# Editing a minibinder against adenosylcobinamide amidohydrolase

The target was adenosylcobinamide amidohydrolase from Paenibacillus.

Target sequence: MATPFLIEKETEYASTAWPGLVLKKGDRHLLLQAPGPFEAMGSAVYGGGVTRLRRMANIYVDKNYDCSDPVRDVAEWLREWRYPVDTTAGLLTAVQLKHASVMEEKNGEAAVFCCVTAGTSNAAKAGSERTTYPAYRPGTVNIILMIDAKLTQAAMVNVIMTAVEAKAAALADLDVRDAENGLVATGTTSDAIMLGVSQSAAYPVEHMYAGTATDLGAMVGRAVYGAVKEGLLTAWAERH

Starting binder: MDLEAFKQSQDYRNLRELFRLQMPNAGLTPAEIDARMDDLIRQVEPDFADLPDDEETTRRFNRAMLKAILRLARQ

Predicted structure:
Amino acid sequence: MATPFLIEKETEYASTAWPGLVLKKGDRHLLLQAPGPFEAMGSAVYGGGVTRLRRMANIYVDKNYDCSDPVRDVAEWLREWRYPVDTTAGLLTAVQLKHASVMEEKNGEAAVFCCVTAGTSNAAKAGSERTTYPAYRPGTVNIILMIDAKLTQAAMVNVIMTAVEAKAAALADLDVRDAENGLVATGTTSDAIMLGVSQSAAYPVEHMYAGTATDLGAMVGRAVYGAVKEGLLTAWAERH
Amino acid sequence: MDLEAFKQSQDYRNLRELFRLQMPNAGLTPAEIDARMDDLIRQVEPDFADLPDDEETTRRFNRAMLKAILRLARQ
């Protein structure tokens, strides 16, 4: 578990669980760079859905950012930074990047790397009655989740389900509440997750399941739960 | 500062949880975590001993505790 950019002036974190996977911090973004292509699935505003990537960027924007065309804005920033726009996904966050939390876990069947930026503004309970919004806004909880293993596409969906459960559990255990109604939150209005999977032969097993209490699902759950809590707690400690 | 009141507070529980998350591979029992937290408090508390017991002092203390936890985690 690590907050690599919080105290030190380090701008790069090399994964221990997945050799060649690197998290870099620039002035306005985090860049996750993989040593090779990976299959991806998620909700990134730029380059999300089901795709094949080499990089993911989590890009800081302030609260006054005009979200009228975030897809175009991200493409322009990726070009400015010289990242190939066709193999890079982009998430937007209003959370200070220095609070990025990293959790890794590795065993004989998989390596899991998780990076989270997390805040509590716009926290809400899924399914509650409340004010709703028609438009996209920058993320409050952004999860980048990388797995070095072979997964079926069904297992990739199952990973995302388990990751969302772990996020909700972290918010509940820290008593994060919706400011409008006081209910314990399960997420925010603008959360995002991107999953990347190497499909590498580095491990002998193709994972078909990633439910909460499966071997892979438990690794995912611990990584996301811990990283969401850590990201929230470092931001809390700096303010309180 | 009233250290016993602090150790009963949500601030302490949050800092303790942060310590636990930063030290996952140490294999520490709950009692060992408590002992390590006591050591950190002993390192940090003297800088705050003569300050008012107010919200600003509490914020500065919590920030100092955060830095101490992160520094220890890098060892």

All structures here were predicted, and every outcome was computed from their interfaces rather than measured.

## Candidate 1: Q22Y

The edit put tyrosine in place of Gln22, which reached from the binder's helix 2 to hydrogen-bond with target Glu230. The candidate ranked far worse than the starting design, which remained the incumbent. It could not be placed reliably on the target, so any explanation is tentative, but the ring may have been awkward to fit where the slimmer glutamine sat.

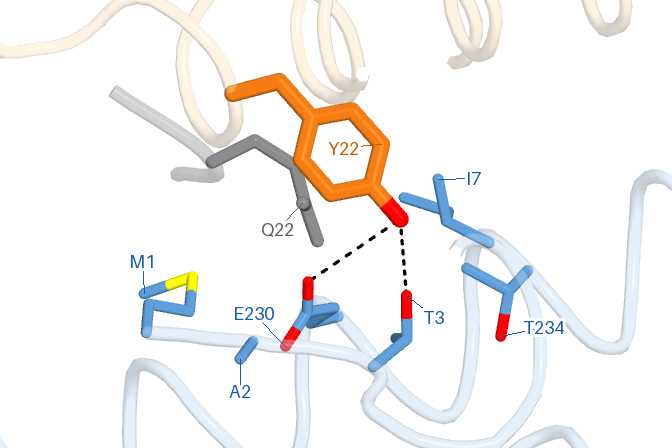
Q22Y near target Glu230 and Thr234, with the old side chain gray, the new one orange and target residues blue. Here and below, any dashes link polar atoms that lie close in one sampled model; the discussion ignores those that don't recur across predictions.

## Candidate 2: L66G

Leu66, in the binder's helix 4, rested against target Ala237 and was replaced by glycine. Predicted affinity hardly changed, and the edit was not kept. Gly66 only grazed Ala237, while other contacts shifted: binder Asn62, for example, lost its hydrogen bond to target His240 but reached target Trp236. Such exchanges may have offset the missing side chain.

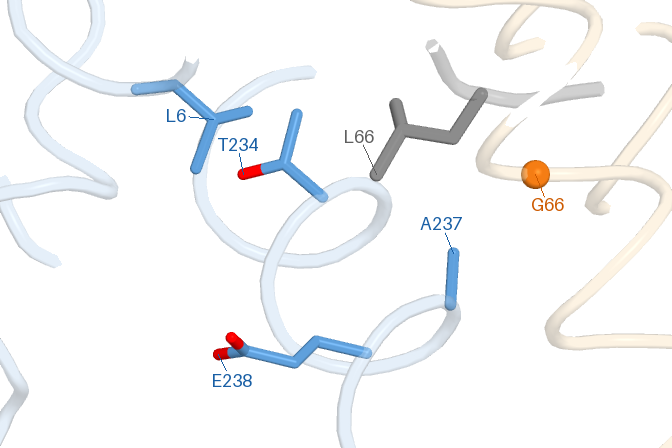
L66G beside target Thr234, Ala237 and Glu238.

## Candidate 3: L21K

Lysine replaced Leu21 of the binder's helix 2, which lay against target Met1, Lys229 and Glu230. The predicted loss was large, and no dependable binding arrangement emerged. A positive charge close to target Lys229 was probably unfavorable, even with Glu230 nearby.

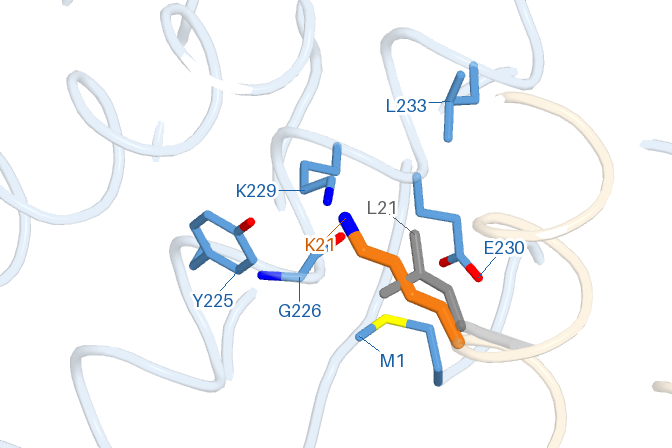
L21K laid onto the incumbent's pose, near target Met1, Lys229 and Glu230.

## Candidate 4: L70P

In helix 4, binder Leu70 touched the target's loop residues Leu6 and Ile7. Changing it to proline was predicted to destabilize the complex. Pro70 retained only the Ile7 contact. Proline lacks the backbone hydrogen that helical hydrogen bonds require, so strain in the helix may have added to the reduced packing.

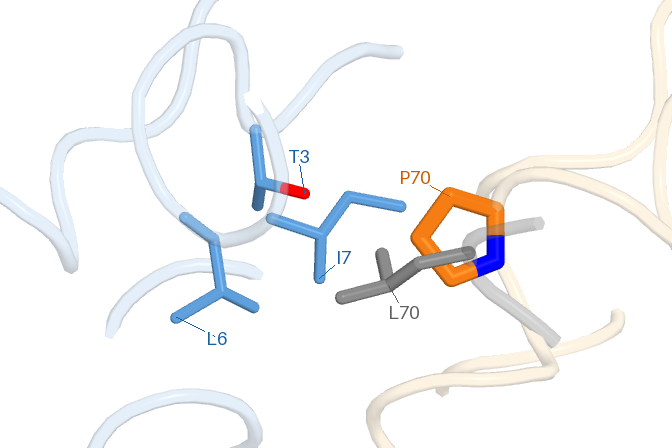
L70P with target Thr3, Leu6 and Ile7.

## Candidate 5: L21G

This edit removed the side chain with which binder Leu21 met target Met1, Lys229 and Glu230. Predicted affinity decreased. Gly21 made only glancing contact with target Ala2, Met103 and Glu230. The likely costs were lost nonpolar surface and glycine's weak preference for helices.

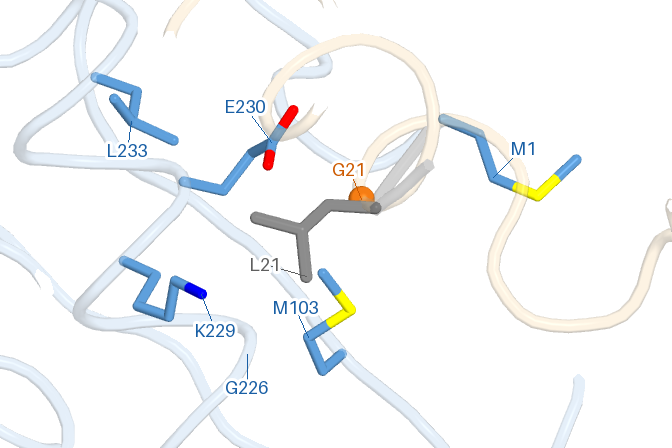
L21G among target Met1, Met103, Lys229 and Glu230.

## Candidate 6: L21Y

Tyrosine was next to take binder Leu21's place against target Met1, Lys229 and Glu230. The candidate ranked worse. The ring kept Lys229 but otherwise settled against target Met103 and Gly226, and binder Asn62 lost its hold on target His240. Together, the substitutions at position 21 suggested a site suited to a medium-sized nonpolar side chain.

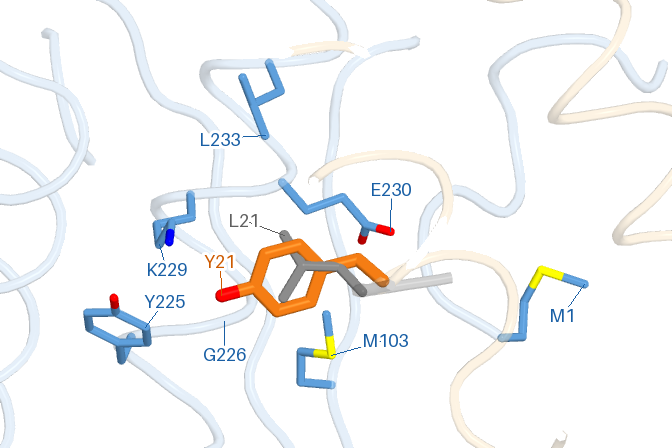
L21Y near target Met103, Gly226 and Lys229.

## Candidate 7: E17L

Binder Glu17, in helix 2, formed a salt bridge with target Lys229 and packed against both it and Leu233. With leucine there, predicted affinity decreased sharply. The binder's position became uncertain, plausibly because leucine could offer nonpolar contact but could not pair with the lysine's charge.

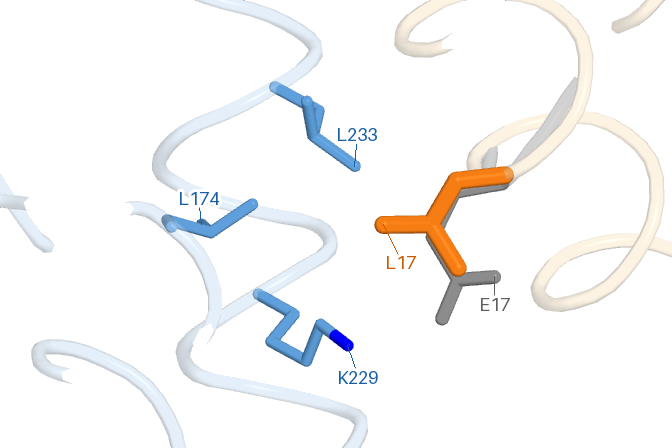
E17L laid onto the incumbent's pose, with target Leu174, Lys229 and Leu233.

## Candidate 8: R59P

Proline replaced Arg59 in the binder's helix 4, where it had leaned on target Arg239 and His240. The predicted effect was positive, and this candidate became the incumbent. Pro59 touched only His240, and binder Pro24 lost contact with target Met1. Removing a positive charge near Arg239 might have helped, but the contacts did not explain the gain.

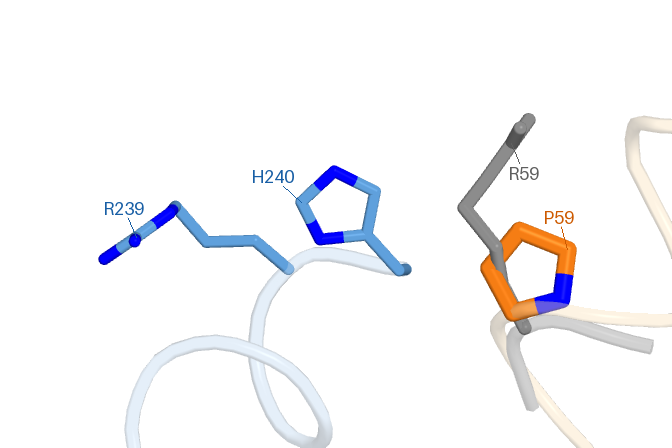
R59P beside target Arg239 and His240.

## Candidate 9: N14L, R63K and K67Y

Three binder residues changed together. Asn14 in helix 2, which lay against target Leu233 and Trp236, became leucine. In helix 4, Arg63, which contacted target Glu238 and hydrogen-bonded to its backbone, became lysine, and Lys67, which just brushed target Ile7, became tyrosine. The candidate ranked better, and all three edits were carried forward.

Leu14 met the same two hydrophobic residues, probably a better match than a polar amide. Lys63 stayed against Glu238 without the backbone bond, while Tyr67 packed against Ile7 and hydrogen-bonded to Glu238. Binder Arg74 also gained a hydrogen bond to target Thr3 and moved its packing from target Glu8 to Ile7. No single edit could be given the credit.

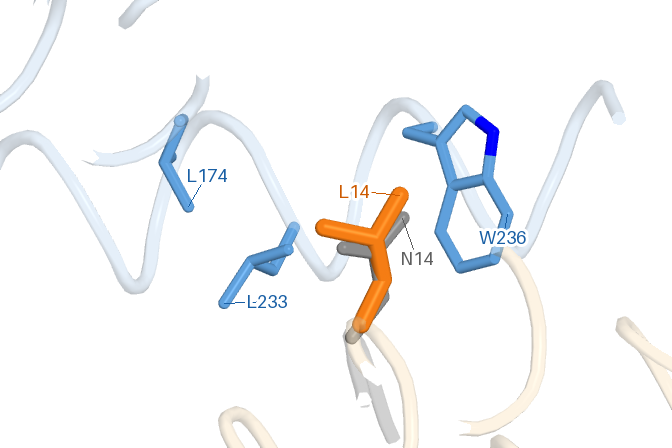
N14L with target Leu174, Leu233 and Trp236.

## Candidate 10: P59R

Binder Pro59, in contact with target His240, was changed back to arginine. This brought a predicted gain and a new incumbent. Arg59 again reached both Arg239 and His240 of the target, and it may also have suited helix 4 better. Because proline had been favored earlier, the preference here apparently depended on the surrounding sequence.

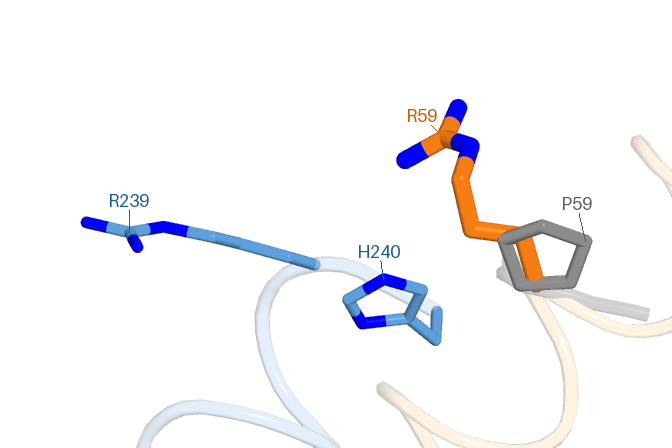
P59R beside target Arg239 and His240.

## Candidate 11: L70V

The shorter valine replaced binder Leu70, which spanned target Leu6 and Ile7. The ranking was essentially level, so the incumbent stayed. Val70 reached only Ile7, but binder Leu66 and Tyr67 picked up Leu6. These neighbors may have compensated, even though binder Arg74 lost a hydrogen bond to target Thr3.

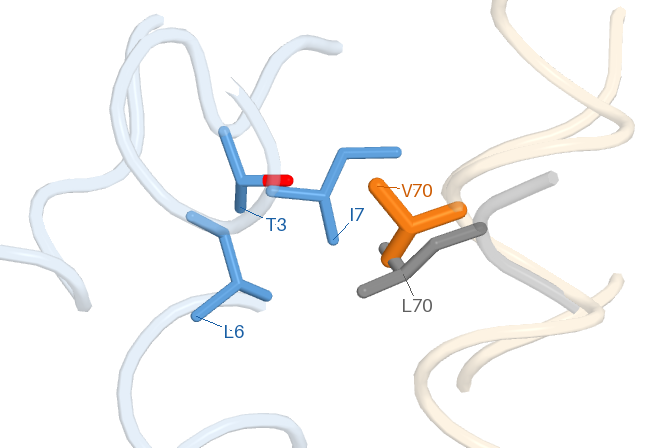
L70V with target Thr3, Leu6 and Ile7.

## Candidate 12: R74P

Near the end of helix 4, binder Arg74 hydrogen-bonded to target Thr3, lay against Ile7 and formed a salt bridge with Glu8. Proline in its place was predicted to destabilize the complex severely. Pro74 had no consistent contact with the target, presumably because it lacked arginine's reach, charge and hydrogen-bond donors.

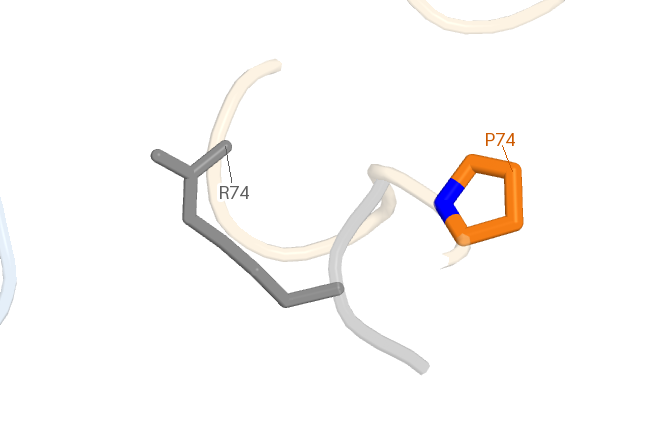
R74P with the old binder laid onto the new pose and no target residues drawn.

## Candidate 13: L14Q

Binder Leu14, seated against target Leu233 and Trp236, became glutamine. The predicted effect was strongly negative, and the complex could not be modelled with confidence. A polar amide probably suited this hydrophobic patch poorly, although the smaller asparagine had been accommodated in the starting design.

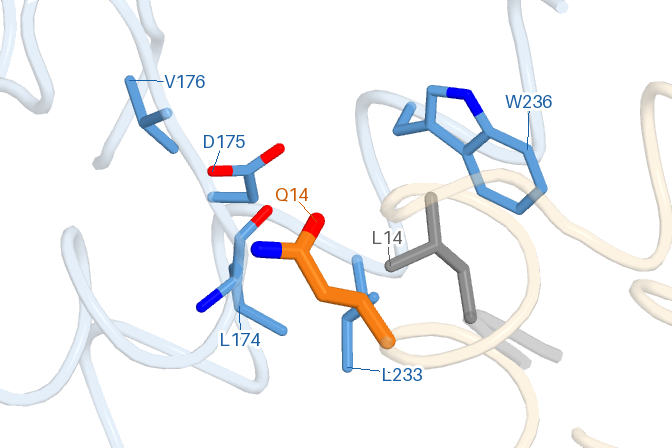
L14Q laid onto the incumbent's pose, near target Leu174, Leu233 and Trp236.

## Candidate 14: Y67L

Leucine replaced binder Tyr67, which touched target Ile7 and Glu238 and hydrogen-bonded to the latter. A large predicted loss followed. Leu67 scarcely reached Ile7 and no longer engaged Glu238. Hydrophobicity alone seemed insufficient without tyrosine's long ring and hydroxyl group.

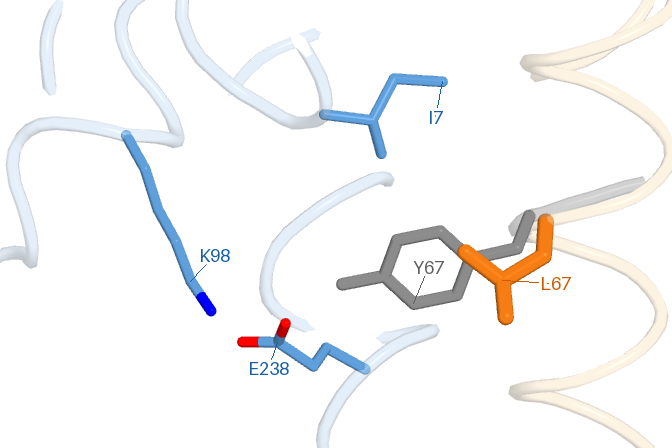
Y67L with target Ile7, Lys98 and Glu238.

## Candidate 15: E17D, Q22Y and D53G

Binder Glu17, which paired with target Lys229 and touched Leu233, was shortened to aspartate. Binder Gln22, bonded to target Glu230, became tyrosine, and Asp53, in a binder loop without lasting target contact, became glycine. The combination ranked far worse.

Asp17 lost the salt bridge and only skimmed target Leu174 and Leu233, suggesting that length mattered as well as charge. Tyr22 touched target Met1 and Glu230 and still hydrogen-bonded to Glu230, while Gly53 stayed out of the interface. Since Q22Y alone had fared badly earlier, the loss could not be assigned to E17D alone.

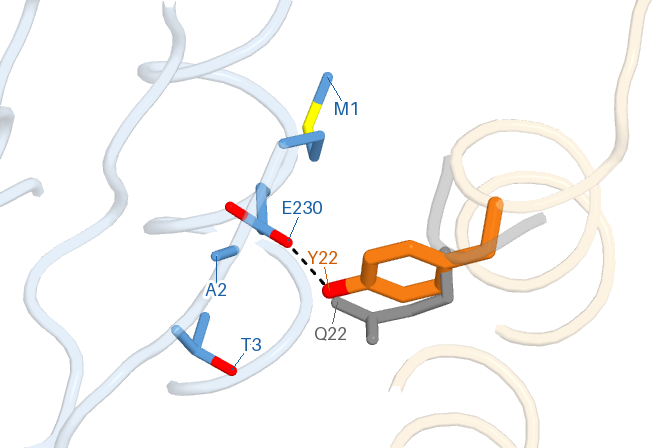
Q22Y near target Met1, Thr3 and Glu230.

## Candidate 16: Y67R

Arginine took the place of binder Tyr67, which bridged target Ile7 and Glu238. Predicted affinity decreased steeply. Arg67 kept Ile7 but formed no salt bridge with Glu238, and binder Arg74 lost its contact with Ile7 and a hydrogen bond to target Thr3. As with leucine, the likely problem was the absence of a rigid ring presenting a hydroxyl to Glu238.

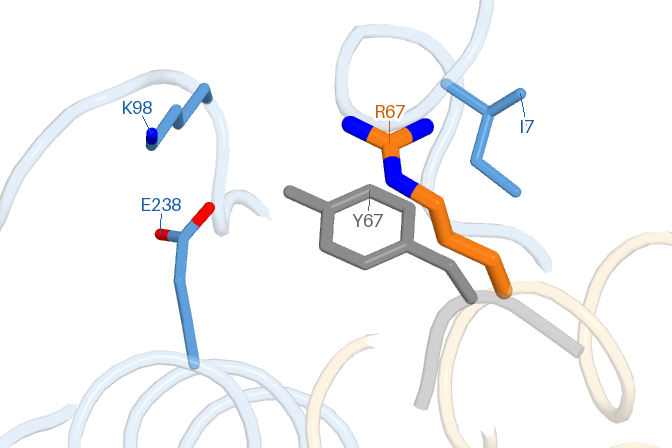
Y67R with target Ile7, Lys98 and Glu238.

## Candidate 17: I41F, R59E and L70V

Binder Ile41, in helix 3 and without persistent target contact, became phenylalanine. Binder Arg59, against target Arg239 and His240, became glutamate, and binder Leu70, against target Leu6 and Ile7, became valine. The net predicted effect was negative.

Phe41 remained off the interface, Glu59 touched only His240 without pairing with Arg239, and Val70 touched only Ile7. Binder Arg74 lost its salt bridge to target Glu8 and a hydrogen bond to Thr3. L70V alone had been neutral, which pointed to the other edits or to the combination.

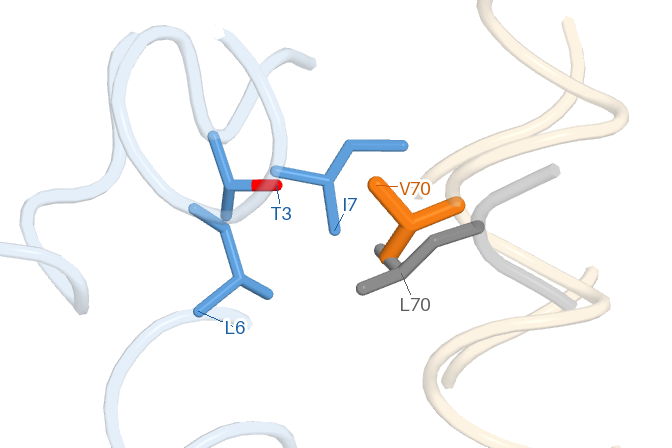
L70V beside target Thr3, Leu6 and Ile7.

## Candidate 18: D11F, L14A and K63L

In the binder's helix 2, Asp11, which touched target Trp236, became phenylalanine, and Leu14, against target Leu233 and Trp236, became alanine. Binder Lys63, by now salt-bridged to target Glu238, became leucine. The candidate ranked far worse and had no trustworthy placement on the target. Trimming a hydrophobic contact and removing a charge pair could both have contributed, but the three effects could not be separated.

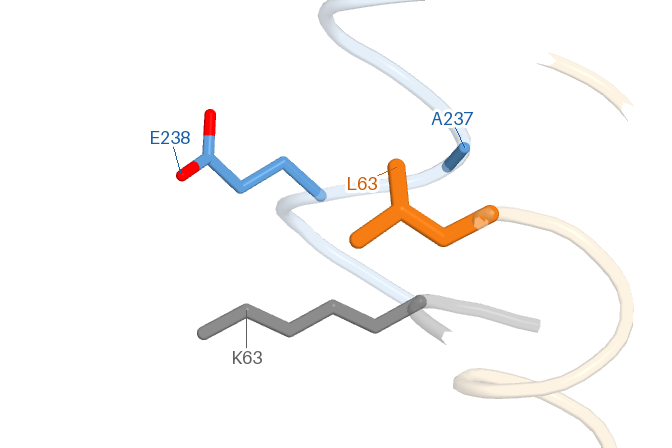
K63L near target Ala237 and Glu238.

## The overall best design

Candidate 10 finished as the incumbent. It carried N14L, R63K and K67Y and ranked far better than the starting design, with a confidently predicted interface.

Final binder: MDLEAFKQSQDYRLLRELFRLQMPNAGLTPAEIDARMDDLIRQVEPDFADLPDDEETTRRFNKAMLYAILRLARQ

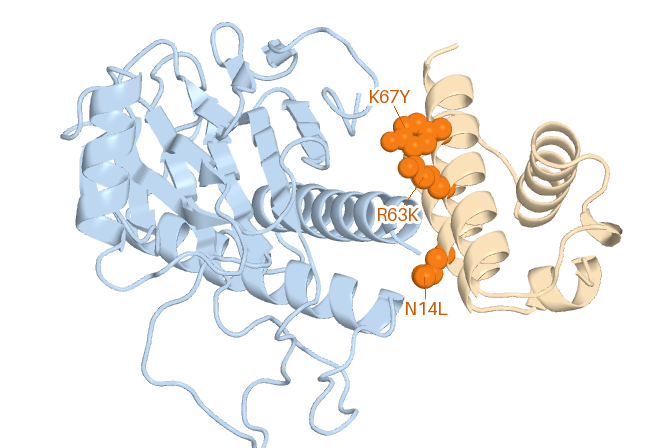
The whole final complex, with the target pale blue, the binder pale orange and side chains that differ from the start as orange spheres.

## What this target wants from a binder

Along the binder's helix 2, the predictions favored leucine at position 14, against target Leu233 and Trp236, and at position 21, against target Lys229 and Glu230. They also favored polar partners for those two charged residues: binder Glu17, long enough to reach Lys229, and binder Gln22, hydrogen-bonded to Glu230.

Along helix 4, they favored Tyr67 between target Ile7 and Glu238, and Arg74 against target Thr3, Ile7 and Glu8. Binder Lys63 paired with Glu238, though its contribution was never isolated. Other binder positions were more forgiving: 66 tolerated glycine in the starting design, 70 tolerated valine, and the preference at 59 varied with context.

The predictions argued against glutamine at 14, leucine at 17, lysine, glycine or tyrosine at 21, tyrosine at 22, leucine or arginine at 67, and proline at 70 or 74.